# A nanobody against a Tateyamaria 2OG-Fe(II) oxygenase

This site on a 2OG-Fe(II) oxygenase from Tateyamaria poses a problem of mixed chemistry. Acidic and basic side chains, many on loops, lie among aromatic rings, so a binder must cover oily surface while accommodating charges of both signs.

Target sequence: MDHIIDLDRYPLHMPHSADWEALVAQCKAGLARDGLFNLPGFMQPTALADVLEHVHPRMETESFHHRRAHNIYFKDAVEGLAPDDPALKKVETANHTLCHDQMRGTALDHLYLWPEFATFLAAVMDKPQLFTMDDALAGLNVLEYRPGEALNWHFDRSIFTTTLLLQEASAGGHFEYVKDLRSEDDPNHAGIADLLEGRIAPTTLIQSAGTLNVFLGLNTAHRVSTVGPGTSRIVAVLSHYDSPGRAFTAEEQMGFFGRVA

Starting nanobody (VHH): QVQLVESGGGLVQSGDSLRLSCTASGRPLSELEMGWYRQAPGKRRELVADITIRGKANYADSVKGRFTISRDNTKDTVYLQMNSLKPEDTAVYYCNAITDIRNFEYWGKGTQVTVSS

Predicted structure:
């Protein structure tokens, strides 16, 4: 794994060592303070280059063009909002997706399946254990945002989301977020309206290729701004859950990926 | 495949009570956020109530205090207890589920509730 991950900076291979515990504590502090943490240079430059060499030609011929119109709630009706509320207006999210079965044997696949990676994430998230998905398509996804494409404002269904930036866009295409914009007890419709209408400014996260990002997406509003002209944004999403055997149904695979495996 | 099957609809009189059930198969109910929607003739489908995976319930203003949503994960069933029914509650009632992994949505085929005066 030392040829894939910078283990000198990020000693994930040494669970419960002093350096490992210090890293876990640092990441926990980042989650508490900012709602996320970033590990720049997490992936070794040579491993990153090899991943991109695998990804680029497959994005042209084998990717699924994912498009979905949605609002920040992913719902047509929300308690406390009129049917014509501006927050319910749908806006398109679009990208090009490679699925886990198209990434087998890459450095990303090795990282995703590396038990010490799941152990590290579990420690940072205060979970006894985390598991990779038992799904041929969904556990590891690589998403390309081409010029004119974006990931619109939303909240995740998962408490946290793990991403690795593979390629920076030349213009736009930045991760933007507002920490704790909602909670289980407070949907904060007013605060969400303030964000969508530009009355509050989100935080823009500038990331370099090879950066690991872990963020609390359940209650953090986030987006990827529209990619401008030039190079696309390419990001990996690595999905972990509290229980083993998590998978999509065939209908879900068809809906998200346009195929069943 | 996930399937949602509603039951318990029927014809009742104003002021009566009725209990709807929705049984899920294909995924455990513990993986689903559940909801009830209704659609009267010529109207848009509207939210009646929903309930999170952890059991937090939310209600449309028009049904607050009269309707109660609940879930029983051991039976893979969500319920809508409808008290003090009014003719305005007449609609087809649809069960809705949203997965906990991503925003994937399932709908039942609906059950008719008719409230006569």

All structures and binding effects here are a model's plausible estimates, not measurements. Numbering runs sequentially along each chain, without an antibody scheme. Each step edits the incumbent, the best design so far. Edited residues belong to the binder, and the residues they contact belong to the target.

## The CDR3 tip and the CDR2 flank

Step 1 combines Asp50Trp, Arg54His, Arg102Leu and Asn103Asp. Asp50 forms a salt bridge with target Lys75, and Arg54 grazes Glu184. Arg102 hydrogen-bonds to Asn141 and lies against Phe248 and Phe256, while Asn103 touches Phe74 and Arg157 and bonds through its backbone to Arg68. With these edits, predicted binding suffers badly. His54 meets Ile159, Leu102 keeps the phenylalanines and Asp103 pairs with Arg157, but Trp50 merely rests against Lys75. Leaving that lysine without its aspartate partner is one possible cause.

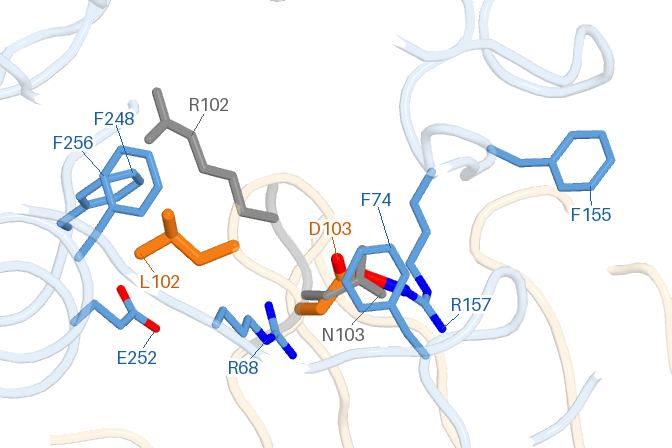
Arg102Leu and Asn103Asp near target Arg68, Phe74, Arg157, Phe248 and Phe256, with old side chains gray, new ones orange and target residues blue. Throughout, dashed lines are the polar contacts of just the one model drawn; the text counts only contacts that most of the models share.

Step 2 tries Ile98Glu, Asn103Tyr and Phe104Tyr. Ile98 brushes target Lys75 and Arg157, Asn103 sits by Phe74, and Phe104 covers Glu251, Glu252 and Phe256. This mutant is classed as neutral for predicted affinity. Tyr103 reaches Phe155, and Tyr104 hydrogen-bonds to Glu251. Glu98 pairs with Lys75 and Arg157, but the binder's Glu33 and Asp50 lose their bridges to them, so the new acid probably just replaces existing partners.

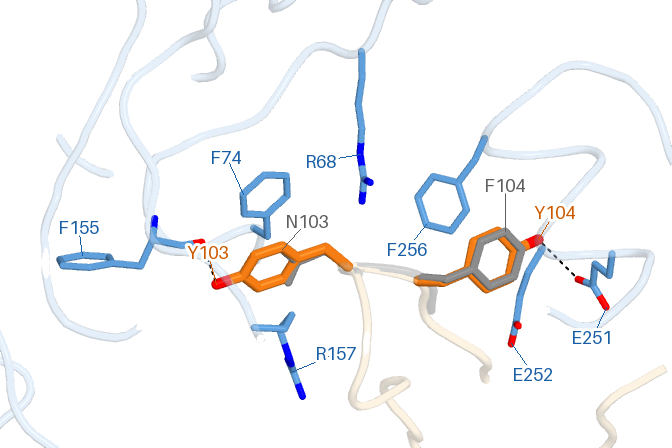
Asn103Tyr and Phe104Tyr near target Phe74, Phe155, Arg157, Glu251 and Phe256.

Step 3 makes Asn58Thr, Arg102Met and Asn103Pro. Asn58 leans on target Glu79, while Arg102 and Asn103 hold their starting contacts. These edits leave expected affinity about where it was. Thr58 stays on Glu79, Met102 covers Phe248 and Phe256 without the bond to Asn141, and Pro103 retains the backbone bond to Arg68. Arginine's charge thus seems dispensable at 102, where methionine offers a similarly long, flexible chain.

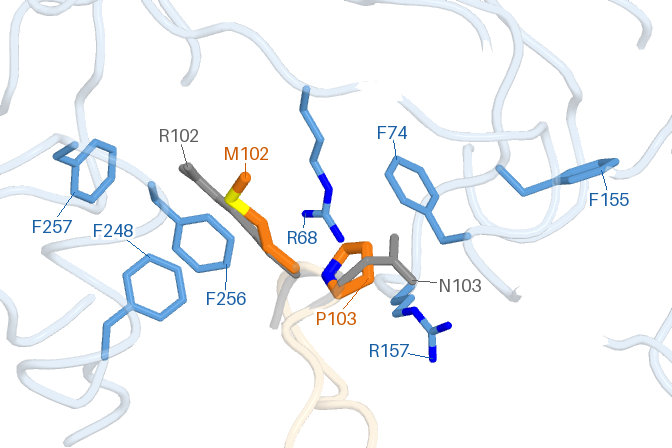
Arg102Met and Asn103Pro near target Arg68, Phe74, Phe248 and Phe256.

Step 4 brings Arg27Tyr, Arg54Trp, Ile101Gln and Asn103Val. Arg27 pairs with target Glu252 and bonds to the Ala247 backbone, close to the like-charged Arg246. Arg54 skims Glu184, Ile101 nestles against Tyr241, Arg246 and Phe248, and Asn103 adjoins Phe74. The modelled interface is much poorer than the incumbent's. No reliable pose emerges, so new contacts are unknown. Losing a salt bridge and placing a polar amide among aromatic rings could both contribute.

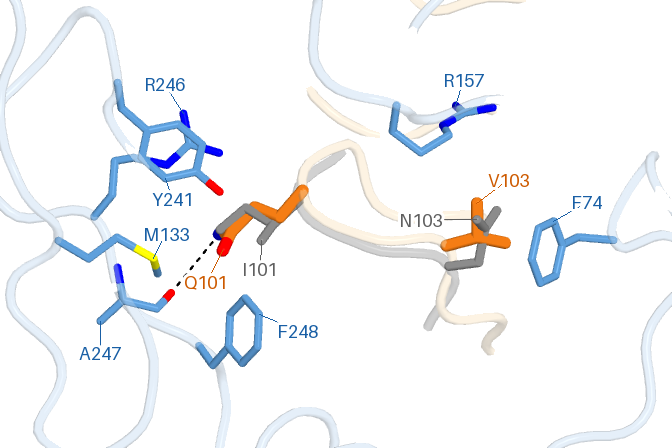
Ile101Gln and Asn103Val near target Phe74, Arg157, Tyr241 and Phe248.

Step 5 isolates Asn58Thr, at the CDR2 residue resting on target Glu79. The variant is predicted to bind about as well as the incumbent. Thr58 makes the same contact, suggesting that either small polar side chain serves here. The starting design remains the incumbent.

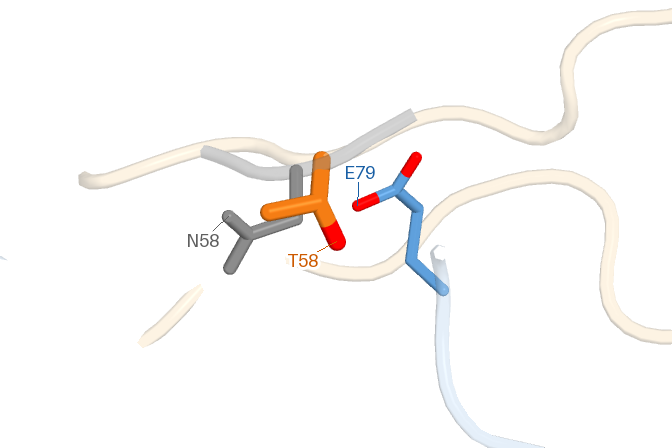
Asn58Thr beside target Glu79.

## Along CDR3

Step 6 joins Asn58Thr with Thr99Trp and Asn103Trp. Asn58 touches target Glu79, and the backbones of Thr99 and Asn103 bond to Arg157 and Arg68, respectively. Here computed binding falls sharply, and the model cannot place the nanobody with confidence. Since Asn58Thr alone is neutral, suspicion falls on the tryptophans, whose bulk may disturb the loop's fit.

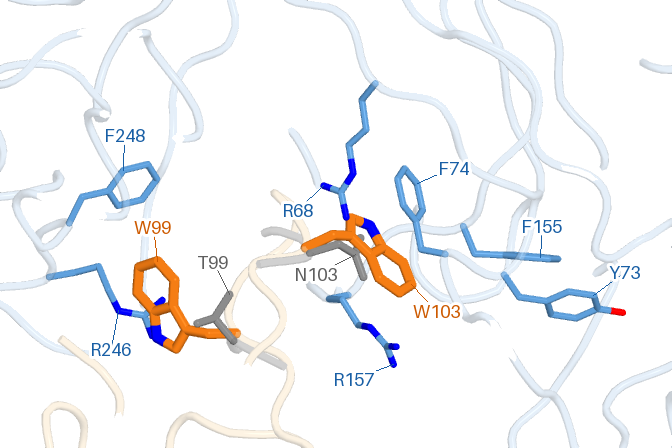
Thr99Trp and Asn103Trp near target Arg68, Phe74, Phe155 and Arg157.

Step 7 applies Arg102Ile, Asn103Ile and Tyr106Ser. Arg102 and Asn103 lie against the target's phenylalanines, while Tyr106 rests on Glu252 and hydrogen-bonds to it and Thr249. The prediction classes this mutant as strongly affinity-reducing, with no dependable pose. Serine is probably too short to replace tyrosine's contacts, and adjacent branched residues may strain the loop tip.

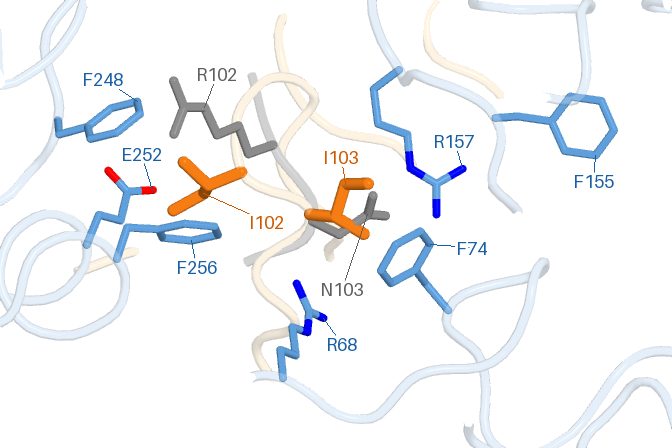
Arg102Ile and Asn103Ile near target Arg68, Phe74, Phe248 and Phe256.

Step 8 tests Arg54Val, Arg102Tyr, Asn103Leu and Tyr106Gln. The outgoing residues lie by target Glu184, Phe248, Phe74 and Glu252, respectively. The edits severely compromise predicted affinity, and the binding geometry is uncertain. Removing Tyr106 is a feature shared with step 7, though the accompanying edits prevent a firm attribution.

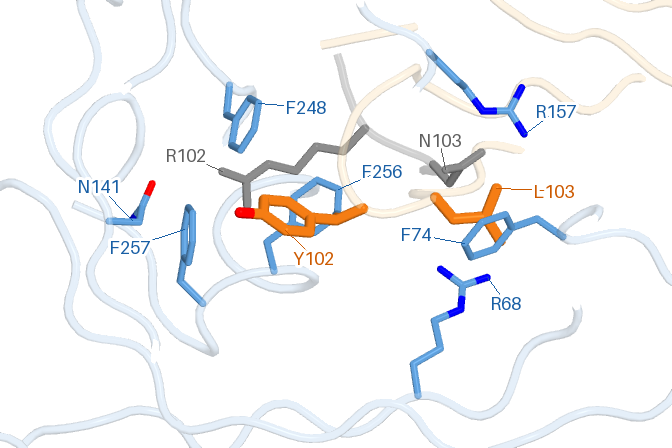
Arg102Tyr and Asn103Leu near target Arg68, Phe74, Asn141, Phe248 and Phe256.

Step 9 makes only Thr99Ser, where the threonine's backbone bonds to target Arg157. The interface is likely worse than the incumbent's, according to the model. Ser99 loses that bond and only brushes Arg157 and Glu252. Because the edit removes just a methyl group, threonine's particular shape may be what positions the backbone. The incumbent is unchanged.

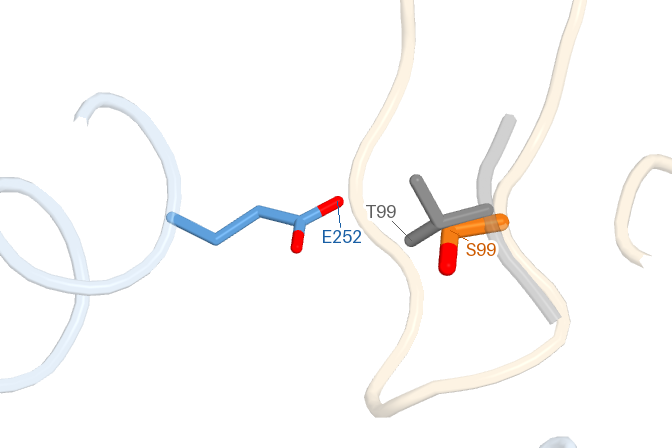
Thr99Ser near target Glu252.

## CDR1 and the charged rim

Step 10 introduces Gly26Asn, Glu31Lys and Asp100Arg. Gly26 has no steady contact, while Glu31 and Asp100 both form salt bridges with target Arg246. The variant is expected to be a far weaker binder than the incumbent, and it finds no convincing pose. Reversing both charges presumably turns attraction to Arg246 into repulsion.

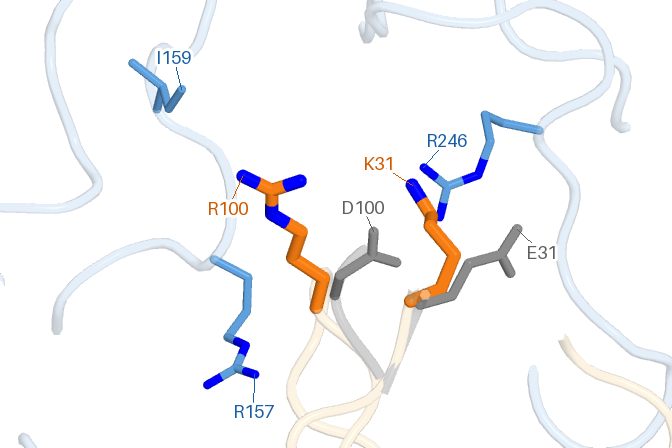
Glu31Lys and Asp100Arg, overlaid on the earlier design's pose, near target Arg157, Ile159 and Arg246.

Step 11 combines Arg27Asp, Thr99Ile, Arg102Asn and Asn103Val. Arg27 pairs with target Glu252, Thr99 bonds to Arg157, and Arg102 and Asn103 contact the phenylalanines. For this set, predicted binding drops steeply and the pose is unresolved. Asp27 would face another acid and Asn102 would offer the rings little oily surface, but either explanation is conjecture.

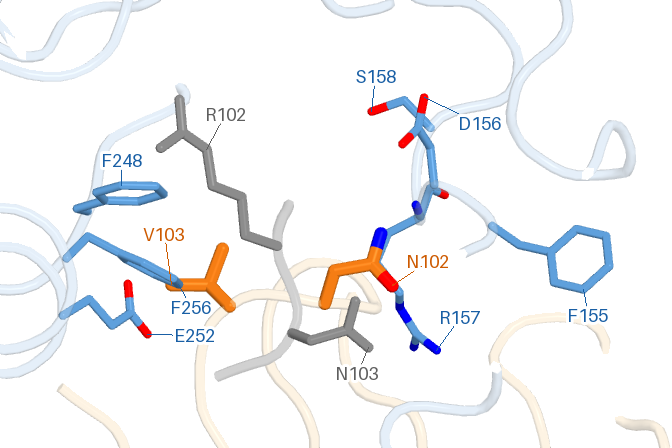
Arg102Asn and Asn103Val, overlaid on the earlier design's pose, near target Phe155, Arg157, Phe248 and Phe256.

Step 12 is Lys56Arg, at a residue in glancing contact with target Glu184 and Asp185. Its predicted classification is affinity-neutral. Arg56 bonds to the Glu184 backbone and lies against Asp185. Such contacts may be too exposed to water to add much.

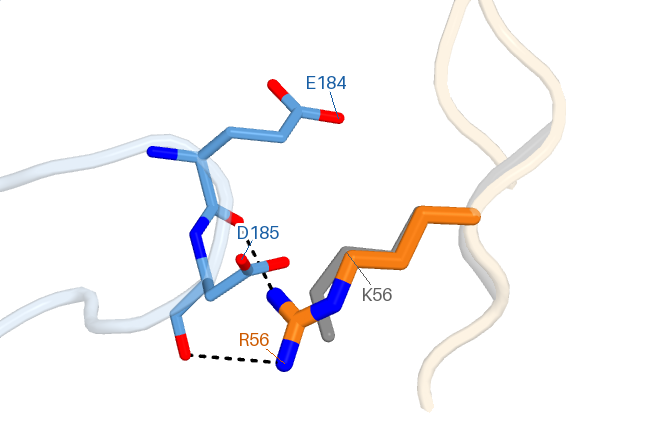
Lys56Arg beside target Glu184 and Asp185.

Step 13 is Glu33Asp, shortening an acid that bridges target Lys75 and Arg157. The edit spares computed affinity. Asp33 keeps only Arg157, a loss perhaps tolerated because the binder's Asp50 still pairs with Lys75. The starting design is still the incumbent.

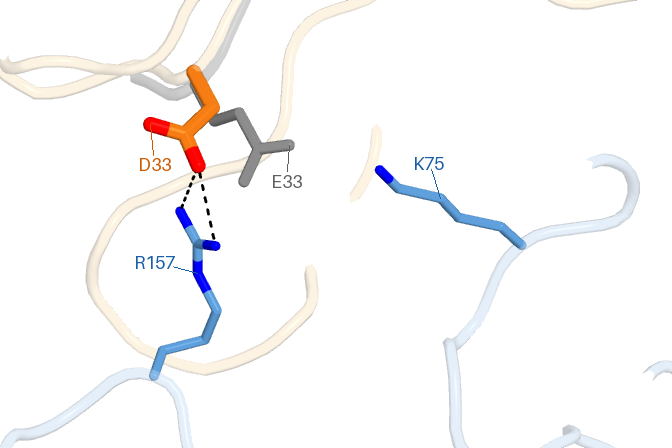
Glu33Asp beside target Lys75 and Arg157.

## The helical face and neighboring loops

Step 14 makes Phe104Asn, replacing the ring that covers target Glu251, Glu252 and Phe256. The modelled interface is better than the incumbent's, and the edit is carried forward. Asn104 keeps Glu252 and Phe256. Elsewhere in the binder, Ile98 settles against Lys75 and Arg157, while Tyr106 loses its bond to Thr249. The loop may shift slightly, but these contacts do not clearly explain the gain.

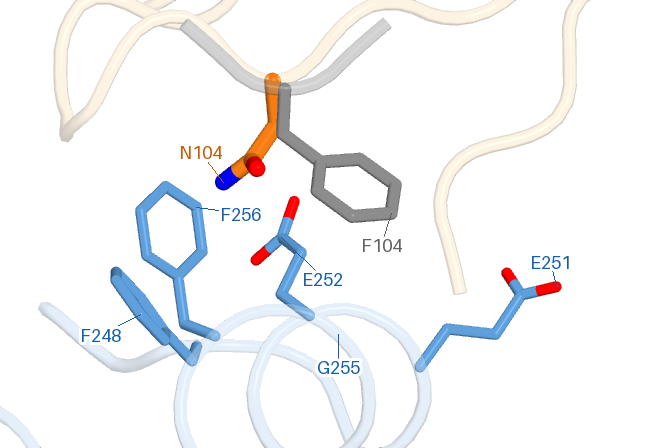
Phe104Asn near target Glu251, Glu252 and Phe256.

Step 15 adds Leu32Phe, Tyr59Asn, Asp100Glu and Arg102Met. In the new incumbent, Leu32 has no steady contact and Tyr59 grazes target Glu79. Asp100 touches Arg157 and pairs with Arg246, while Arg102 bonds to Arg68, Ala138 and Asn141 and covers Phe248 and Phe256. The variant is predicted to be the better binder and becomes the incumbent.

Phe32 and Asn59 add no contacts, and Met102 keeps the rings and the backbone bond to Arg68. Glu100 retains its salt bridge while reaching Tyr241 and hydrogen-bonding to Ser158. That extra reach is a plausible benefit, though no edit is tested alone.

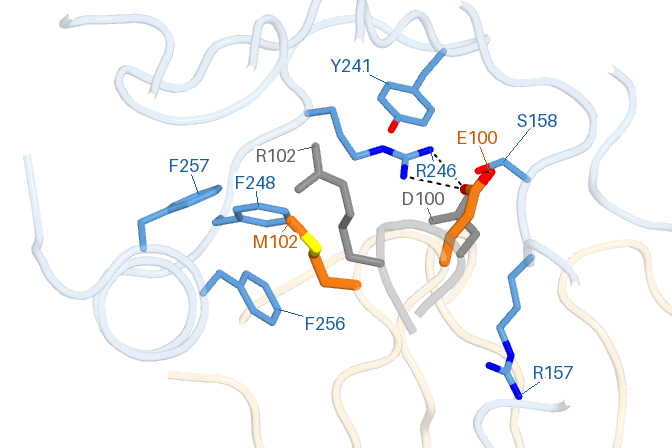
Asp100Glu and Arg102Met near target Ser158, Tyr241, Arg246, Phe248 and Phe256.

Step 16 tries Asp50Ala, Arg54Thr and Tyr106His. Asp50 pairs with target Lys75, and Tyr106 bonds to Glu252. Arg54 now bonds to the Arg157 backbone and lies along Ile159 and Leu218. With these changes, expected binding suffers greatly, leaving no trustworthy pose, and the incumbent stays. Each replacement is smaller, so several separate footholds may go at once.

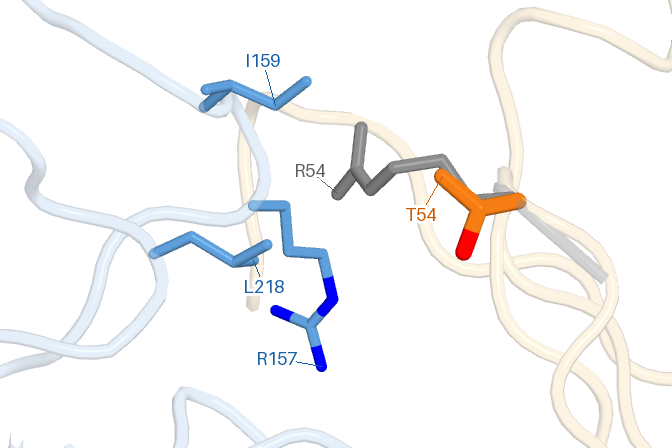
Arg54Thr, overlaid on the earlier design's pose, near target Arg157, Ile159 and Leu218.

Step 17 makes Arg27Lys, Asn103Ser and Asn104Phe. Arg27 touches target Thr249 and pairs with Glu252. Asn103 bonds to Arg68 and Arg157 beside Phe74, and Asn104 touches Phe256. The mutant is classed as enhancing predicted affinity, and all three edits are kept.

Lys27 preserves the salt bridge and regains the bond to the Ala247 backbone, while Ser103 matches asparagine's contacts. Phe104 again covers Glu251, Glu252 and Phe256, and the binder's Tyr106 recovers Thr249. Since this reverses step 14, the preference at 104 may depend on its neighbors, or the other edits may outweigh a cost.

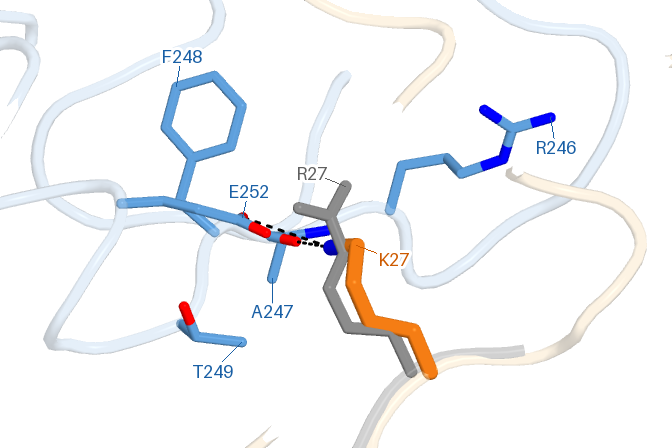
Arg27Lys near target Arg246, Ala247, Thr249 and Glu252.

## The whole interface

The step 17 design is the best overall, predicted with a confident interface and far better binding than the start. It carries Arg27Lys, Leu32Phe, Tyr59Asn, Asp100Glu, Arg102Met and Asn103Ser, with Phe104 restored.

Final sequence: QVQLVESGGGLVQSGDSLRLSCTASGKPLSEFEMGWYRQAPGKRRELVADITIRGKANNADSVKGRFTISRDNTKDTVYLQMNSLKPEDTAVYYCNAITEIMSFEYWGKGTQVTVSS

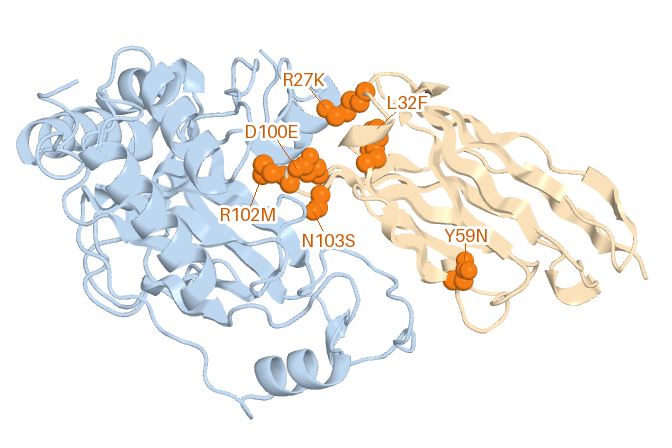
The final complex, with the target pale blue, the binder pale orange and side chains that differ from the start as orange spheres.

The predictions favor a CDR3 that covers the target's aromatic patch, with Ile101 against Met133, Tyr241 and Phe248, and a long, flexible residue such as Met102 across Phe248 and Phe256. Threonine is preferred at binder position 99. Position 103 accepts several side chains that preserve its backbone bond to target Arg68, while 104 can take phenylalanine or asparagine.

Around this core, the predictions favor complementary charges: acids at binder positions 31 and 100 for target Arg246, acids at 33 and 50 for Arg157 and Lys75, and a base at 27, alongside Tyr106, for Glu252. Conservative edits at 33, 56 and 58 change little.

The models disfavor trimming Thr99 to serine. They also disfavor sets that reverse the paired charges, crowd CDR3 with tryptophans, make 101 polar, or replace Asp50, Arg54 or Tyr106, although those warnings rest on combined edits and do not establish each position's share.